# Tuning a minibinder against a lysophospholipid acyltransferase family protein

The target is a lysophospholipid acyltransferase family protein from Alphaproteobacteria, possibly one domain of it. Its binding site combines largely hydrophobic helices with neighbouring loops and several arginines. The binder is a helical protein of 79 residues. Every structure and binding effect described here comes from computation, not experiment.

Target: MAVKERIDQQIEERAEWLARDSLAIRAIRPILHRMLSYDRTVELAREMEDWSGRALMDRMGHMLARDLQVSGLHHIPRHGPALIVANHPTGIADGIMLHHLLAPLRPDLYFYANVDILKVVPQLEGMIAPVEWRHDKRSHGKTRETMAFTMRAMKEGRLGIIFPSGRLAKRRGLRLYERDWMASAAMLARKFEVPVIPIHIGARNSALFYLFDLLHETLRDITLFHEMLNKASQPYRISIGQPISGKALDANSDEAIRFLKNATLSLSGDRAQPLFGSARPPALISGSRGKAGSA

Starting binder: MDDLSDEDLARWIGNLSPEERERLFRSFRRFLRRNFGIPEDDPRLADHFEILTQGARYGDILPADARHFYRAFLAFDDD

The two are predicted to dock like this:
Amino acid sequence: MAVKERIDQQIEERAEWLARDSLAIRAIRPILHRMLSYDRTVELAREMEDWSGRALMDRMGHMLARDLQVSGLHHIPRHGPALIVANHPTGIADGIMLHHLLAPLRPDLYFYANVDILKVVPQLEGMIAPVEWRHDKRSHGKTRETMAFTMRAMKEGRLGIIFPSGRLAKRRGLRLYERDWMASAAMLARKFEVPVIPIHIGARNSALFYLFDLLHETLRDITLFHEMLNKASQPYRISIGQPISGKALDANSDEAIRFLKNATLSLSGDRAQPLFGSARPPALISGSRGKAGSA
Amino acid sequence: MDDLSDEDLARWIGNLSPEERERLFRSFRRFLRRNFGIPEDDPRLADHFEILTQGARYGDILPADARHFYRAFLAFDDD
């Protein structure tokens, strides 16, 4: 079956309205085919299917971290248990960039993430502490697995990475705004008396991602994986702040998490990141970065 | 506009005069209403149109994609 026909079938299976033969669908479909025709990328994922989770993350980092600017790397503890808290501007790529940067220094790192990622990439087992806290108002739901993983990780002296918003930054106008942070990240740091290292990630998704996000959630969902893969042509600015003692955090978790969020956002100097920087004057539109075939 | 290369069209979209911007924005709103049910007075539309034009201006939207959007909008331009 031709790649185009497979893509059309996937689109039609997800949303019946996308199968219609209208001017809008005809206009959007070539864009979707381009975004979904990363068959080489799909084949790479299949080739890595037998790889360890570490090897997969290392390979993804090598492929994607092409324009990474870093400050404050010396703030990362070389040993002992610690937690990183970071804003969440782009999604899975945020984790891949942090892995690329930090795994050489701390091969024991792991991520707090929704367990659903293990359905897609089971090789990440052992690197993912499963969490569901970001979606529900306090439930007596089973956090037992999360806590069991965390207790083992802290005893082993591992470095945990949390995106406390649990959601991508919100676009309003031409700026990205970090969403509210769940207090559980501060609670963990206090409970286990570990230092917290704030990290600010300065990055954005493509214009097409934000445009499709307006149109329909199905279009956003269809393109989500491929949006991650366009990050090889996107700049990331990572600023690492000084460690904050878990013992020094306010006993009120809401105050503590607010403090951690403010410390993180202060690393950039701009609490709401612009989507399109003035550092890219129109003269660069002649295709310097876009010439790489990316957008 | 059909005579422009995809690159020149994307540049044009990224550098619209006020009159050109108003005309294209009207077609953009009609396109969204007719095909996605989004009201033409939705307050989010001006910002989303700006994402399109700034994306084209800064090379974040491929020229071929800009062409596809333009042709789709042209179908709703005052005809």

Each variant is built on the best design so far and compared with it.

## The fourth helix

Problem: In the binder's fourth helix, F69 touches target I31 and L208. What does F69L do?

Solution: It is predicted to strengthen binding, and it is carried forward. Leucine keeps I31 and gives up L208, while binder Q54 picks up target L174. The smaller side chain may fit more easily, though the contacts alone do not explain the gain.

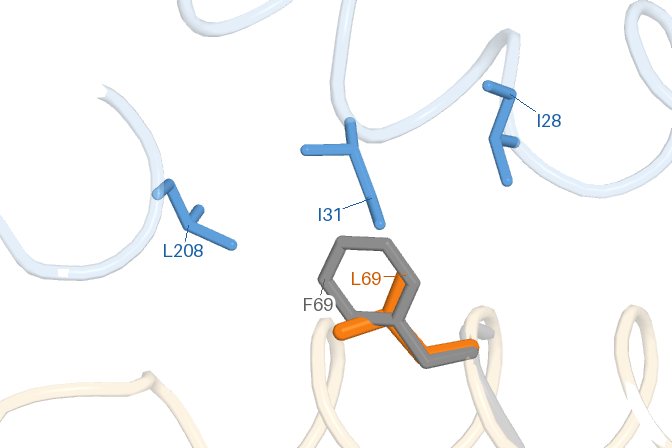
F69L with target I28, I31 and L208, showing the old side chain in gray, the new one in orange and target residues in blue. Here and below, any dashes link polar atoms that lie close in one sampled model; a bond that most other predictions lack is treated as absent in the text.

## The third helix and its flanking contacts

Problem: Binder D47 touches target G173. D60, in the loop after the third helix, forms a salt bridge with target R204, hydrogen-bonds to the A207 backbone and touches F276. How does D47E+D60F fare?

Solution: Predicted binding is weaker. E47 gains a salt bridge with target R171, while F60 trades its own for packing against target R204, Q234 and P235. The binder shifts, and its Q54 and L62 lose contacts, which may outweigh the gains. Neither mutation can be blamed alone.

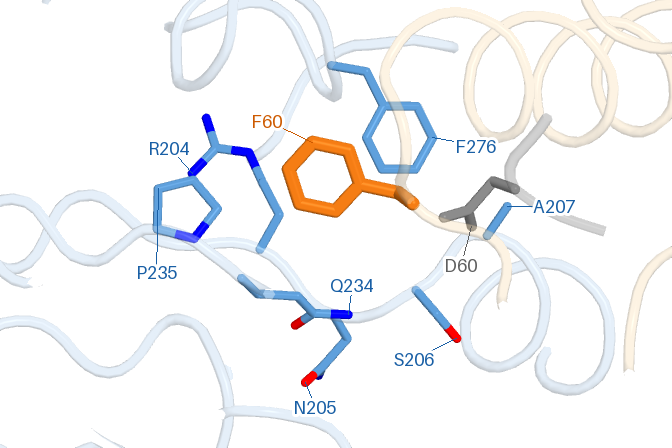
D60F with target R204, A207, Q234, P235 and F276.

Problem: Binder Q54, in the third helix, lies against target L174 and F276. What happens with Q54M?

Solution: Predicted binding is about the same, so Q54 stays. Methionine keeps F276, and binder I51 takes over L174. The glutamine's polar tip seems dispensable.

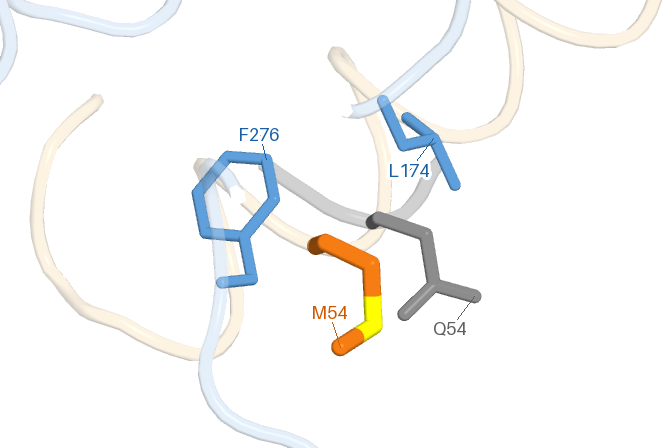
Q54M with target L174 and F276.

Problem: Binder D65, in the fourth helix, touches target I31 and forms a salt bridge with R34. What is the effect of D65N?

Solution: The variant underperforms in silico. The binder shifts, and N65 touches target M35 instead. Asparagine is similar in size but neutral, so the lost charge pairing is the likely cost.

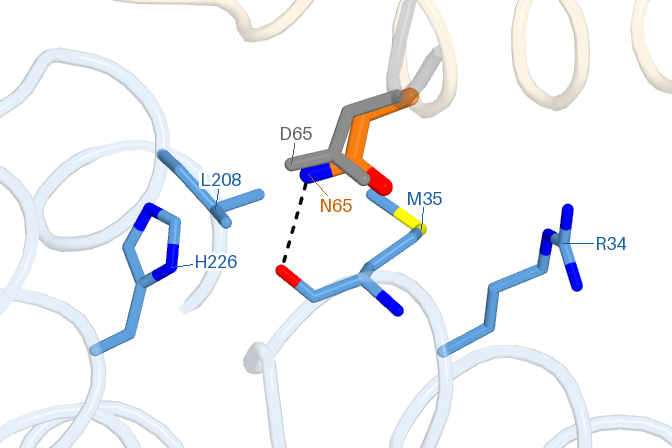
D65N with target R34, M35 and L208, the old binder overlaid on the new pose.

Problem: Binder D60 and D65 pair with target R204 and R34, respectively. What about D60F+D65N?

Solution: Predicted binding is far weaker, and the model cannot place the binder reliably. Removing both salt bridges may leave this region poorly anchored.

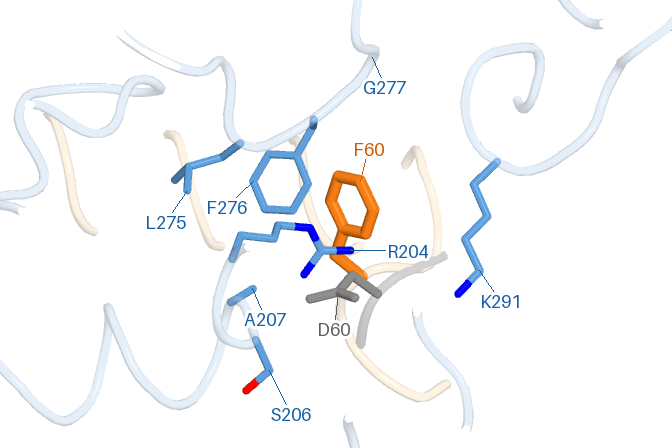
D60F with target R204, A207 and F276, the variant overlaid on the earlier pose.

Problem: In the binder's third helix, L52 touches target L211, while R57 has no consistent partner. How does L52M+R57H compare?

Solution: The pair is predicted to weaken binding. M52 keeps L211, H57 only grazes target P282, and binder I51 loses L211. Disturbed hydrophobic packing could be responsible, but the two mutations cannot be separated.

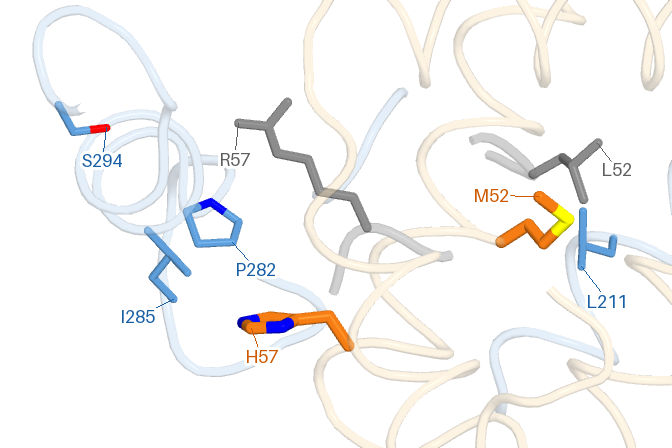
L52M+R57H with target L211, P282 and I285.

Problem: Binder Y58, in the third helix, rests against target F276 and G277, and loop residue L62 touches target R34. What does Y58R+L62V do?

Solution: It underperforms badly in silico, with no trustworthy binding arrangement. A flexible, charged arginine may be a poor substitute for a ring beside F276, although the shorter valine could also contribute.

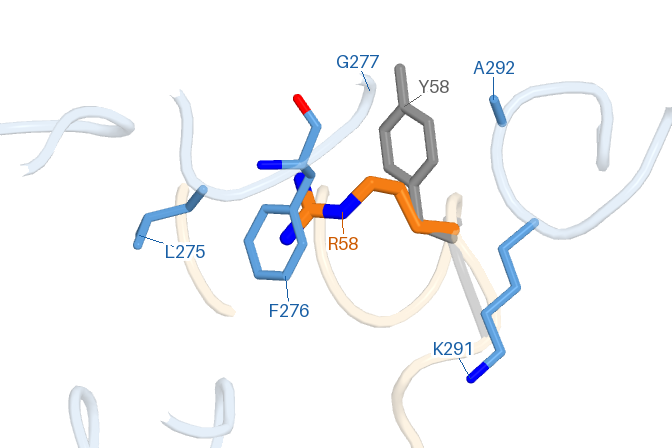
Y58R with target L275, F276 and G277, the variant overlaid on the earlier pose.

Problem: Binder R57 lacks a stable contact, and F76, in the fourth helix, touches target L23. What comes of R57I+F76I?

Solution: Predicted binding is weaker. I57 reaches target P281 and I285, but I76 only brushes L23, and binder I51 again loses target L211. The new contacts may not make up for the looser packing elsewhere.

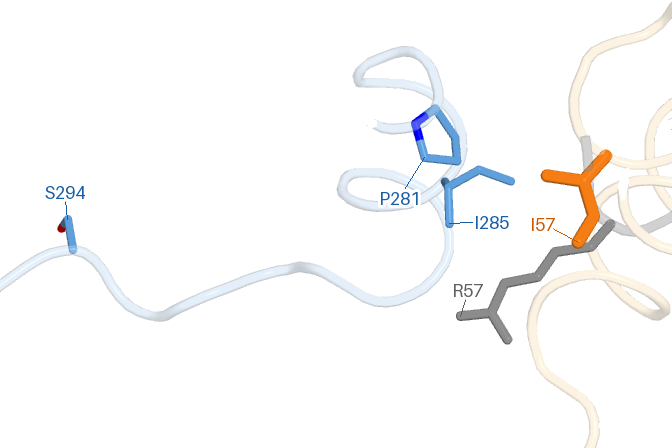
R57I with target P281 and I285.

## The binder's central loop and its neighbours

Problem: Binder D60 engages target R204, F276 and the A207 backbone. How does D60L perform?

Solution: It is predicted to weaken binding. Leucine touches R204 and F276 and makes a backbone hydrogen bond to A207, but the salt bridge is gone. The binder shifts, pulling its H48 and I51 off target L211. Leucine seems to offer too little in exchange for the charge.

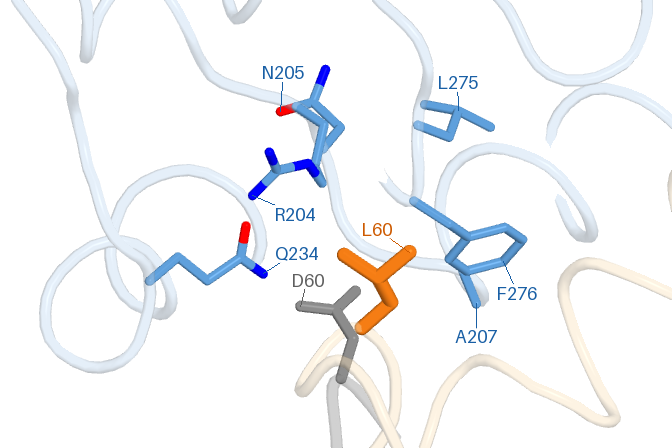
D60L with target R204, A207 and F276, the old binder overlaid on the new pose.

Problem: Binder Y58 contacts target F276 and G277. What is the effect of Y58F?

Solution: This variant underperforms in silico. The ring keeps F276 but loses G277. Only the hydroxyl is removed, so tyrosine's extra reach or polarity probably helps it fit this target loop.

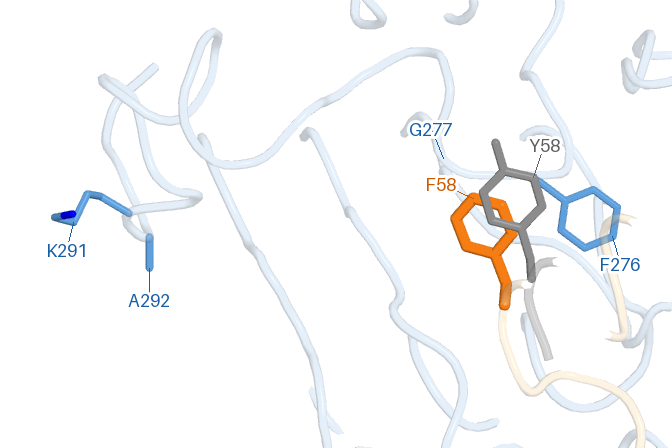
Y58F with target F276 and G277.

Problem: Binder H68, in the fourth helix, sits against target P30 and I31. What happens with H68F?

Solution: Predicted binding is much weaker, and the binder's placement becomes uncertain. The site may need a smaller or more polar ring, but there are no reliable contacts to confirm that.

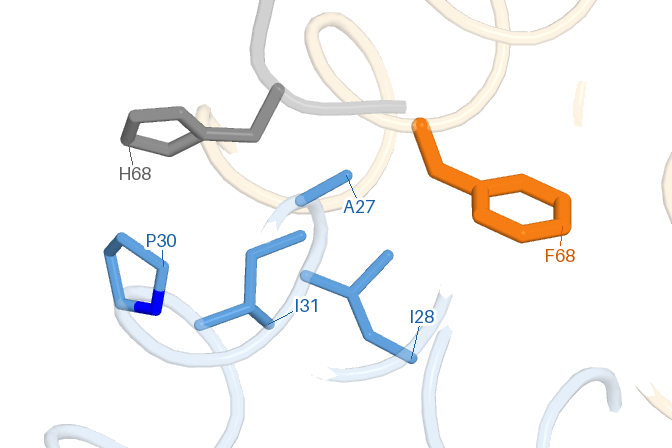
H68F with target A27, P30 and I31, the variant overlaid on the earlier pose.

Problem: Binder D60 pairs with target R204 and contacts A207 and F276, while L62 leans on target R34. How does D60F+L62E fare?

Solution: It outperforms the best design so far in silico, and both mutations are carried forward. The binder shifts, and F60 nestles among target R204, Q234, P235, F276 and A279, with a backbone hydrogen bond to A207. E62 makes only glancing contact with target R34 and S233.

The ring's broad packing may replace the salt bridge, while glutamate restores a negative charge near the target's arginines. Both earlier D60F variants lost ground, so its value appears to depend on the accompanying mutation.

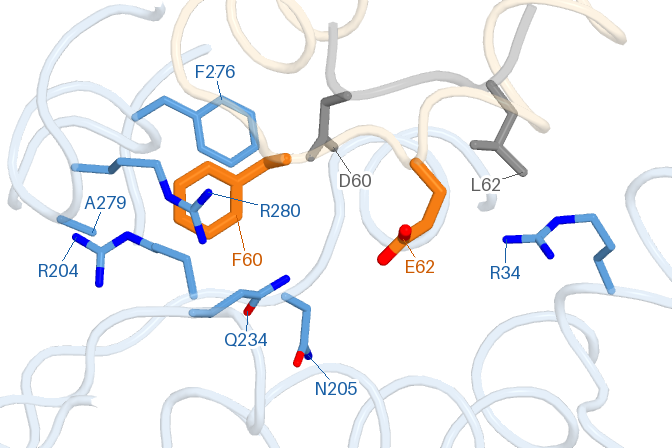
D60F+L62E with target R34, R204, Q234, F276 and A279.

## Around the third helix

Problem: Binder H48 hydrogen-bonds to target R171 and D213 and touches L211 and L214. Binder Y58 now meets target F276, G277 and P282. What does H48K+Y58R do?

Solution: It is predicted to weaken binding sharply, leaving no dependable model of the complex. Two rings become flexible cations, and lysine could repel R171. Both variants containing Y58R fare very poorly, though neither isolates it.

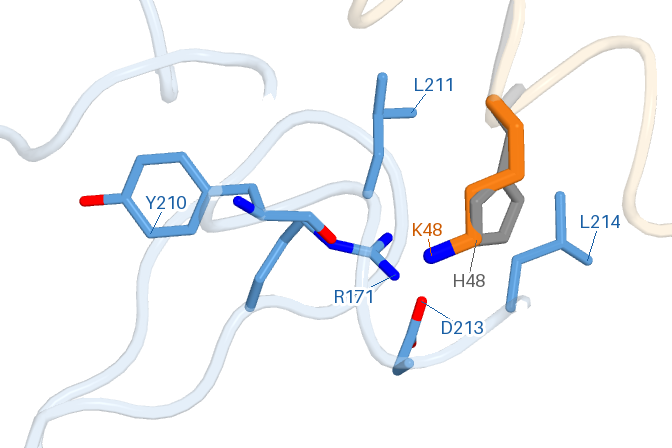
H48K with target R171, L211, D213 and L214, the variant overlaid on the earlier pose.

Problem: Binder Q54 touches target F276, and F60 fills the patch between target R204, P235 and F276. How does Q54M+F60D compare?

Solution: Predicted binding is weaker. M54 keeps F276. D60 regains the R204 salt bridge but lacks the ring's contacts with target Q234, P235, F276 and A279. Since Q54M alone made little difference earlier, losing F60 is the likelier cause, suggesting that E62 alone does not explain the previous gain.

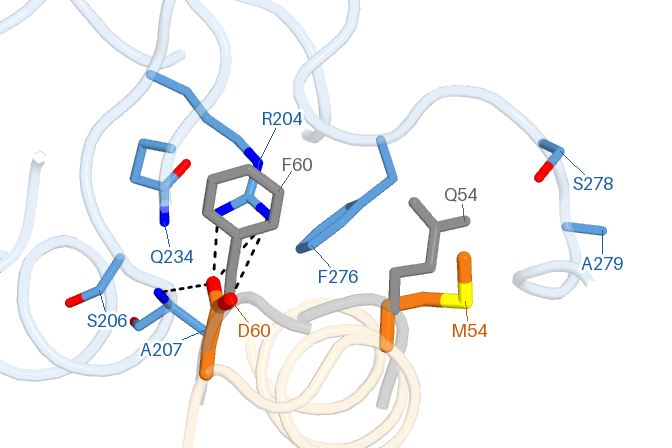
Q54M+F60D with target R204, A207, Q234, F276 and A279.

## The edges of the interface

Problem: Binder N35, in the second helix, touches target A24. What is the effect of N35H?

Solution: Predicted binding is essentially unchanged, and N35 stays. Histidine keeps the same contact, so the position seems to accept either polar side chain.

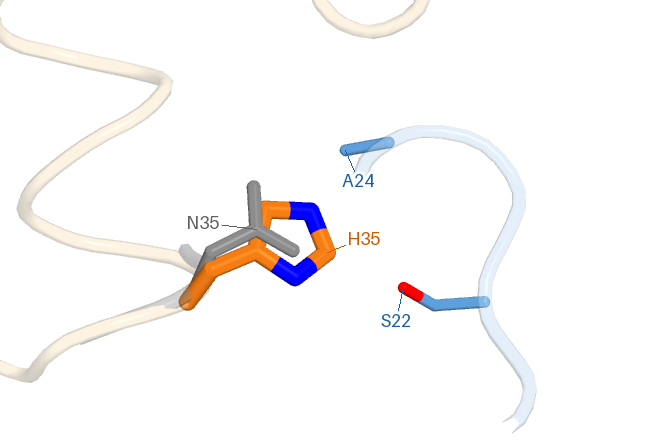
N35H with target S22 and A24, the old binder overlaid on the new pose.

Problem: Binder loop residue I38 touches target L214, and R57 now makes a backbone hydrogen bond with target A283. What comes of I38F+R57W?

Solution: The pair underperforms in silico. F38 adds target L215, while W57 lies against target P282 and A283 without the hydrogen bond. That loss or the added bulk may matter, but the contacts do not settle it.

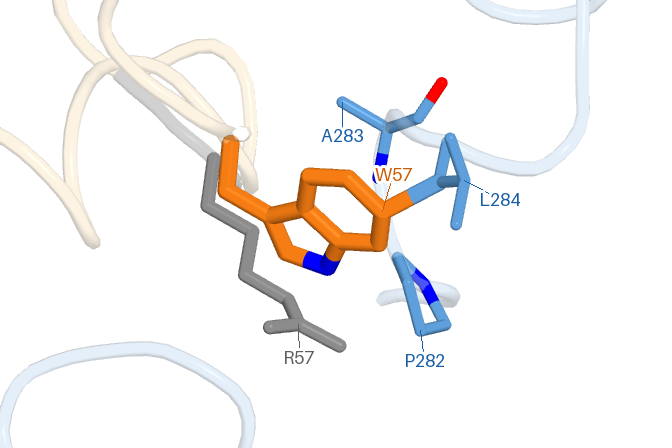
R57W with target P282, A283 and L284.

## What this target wants

The best design overall is D60F+L62E+F69L. Its predicted binding is much stronger than the starting binder's, and its interface is modelled with confidence.

Final binder: MDDLSDEDLARWIGNLSPEERERLFRSFRRFLRRNFGIPEDDPRLADHFEILTQGARYGFIEPADARHLYRAFLAFDDD

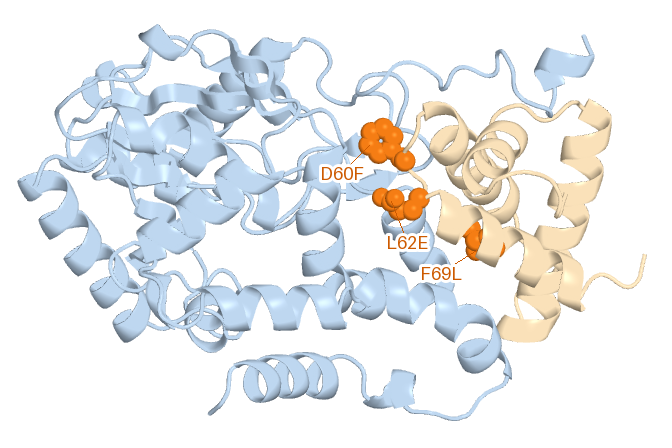
The final complex, with the target in pale blue, the binder in pale orange and side chains that differ from the start as orange spheres.

The predictions favor hydrophobic packing against the target's helices. Binder F31 and F36 cover target I28, while I38, I51 and L52 line the stretch around target L211 and L214. Binder H48 adds hydrogen bonds to target R171 and D213. Against target I31, leucine is preferred to phenylalanine at binder position 69, and histidine at 68.

At the target's loops, the models favor tyrosine at binder position 58 and phenylalanine at 60, the latter together with glutamate at 62. Binder position 65 does better with aspartate, which pairs with target R34. Positions 35 and 54 tolerate the substitutions tried.

The predictions argue against neutralizing D65, putting leucine at 60, removing the Y58 hydroxyl or placing phenylalanine at 68. Variants that add positive charge at 48 or 58, or replace R57, also lose ground, although those mutations appear only in pairs. Extra contacts alone are a poor guide, since several variants gain them while predicted binding weakens.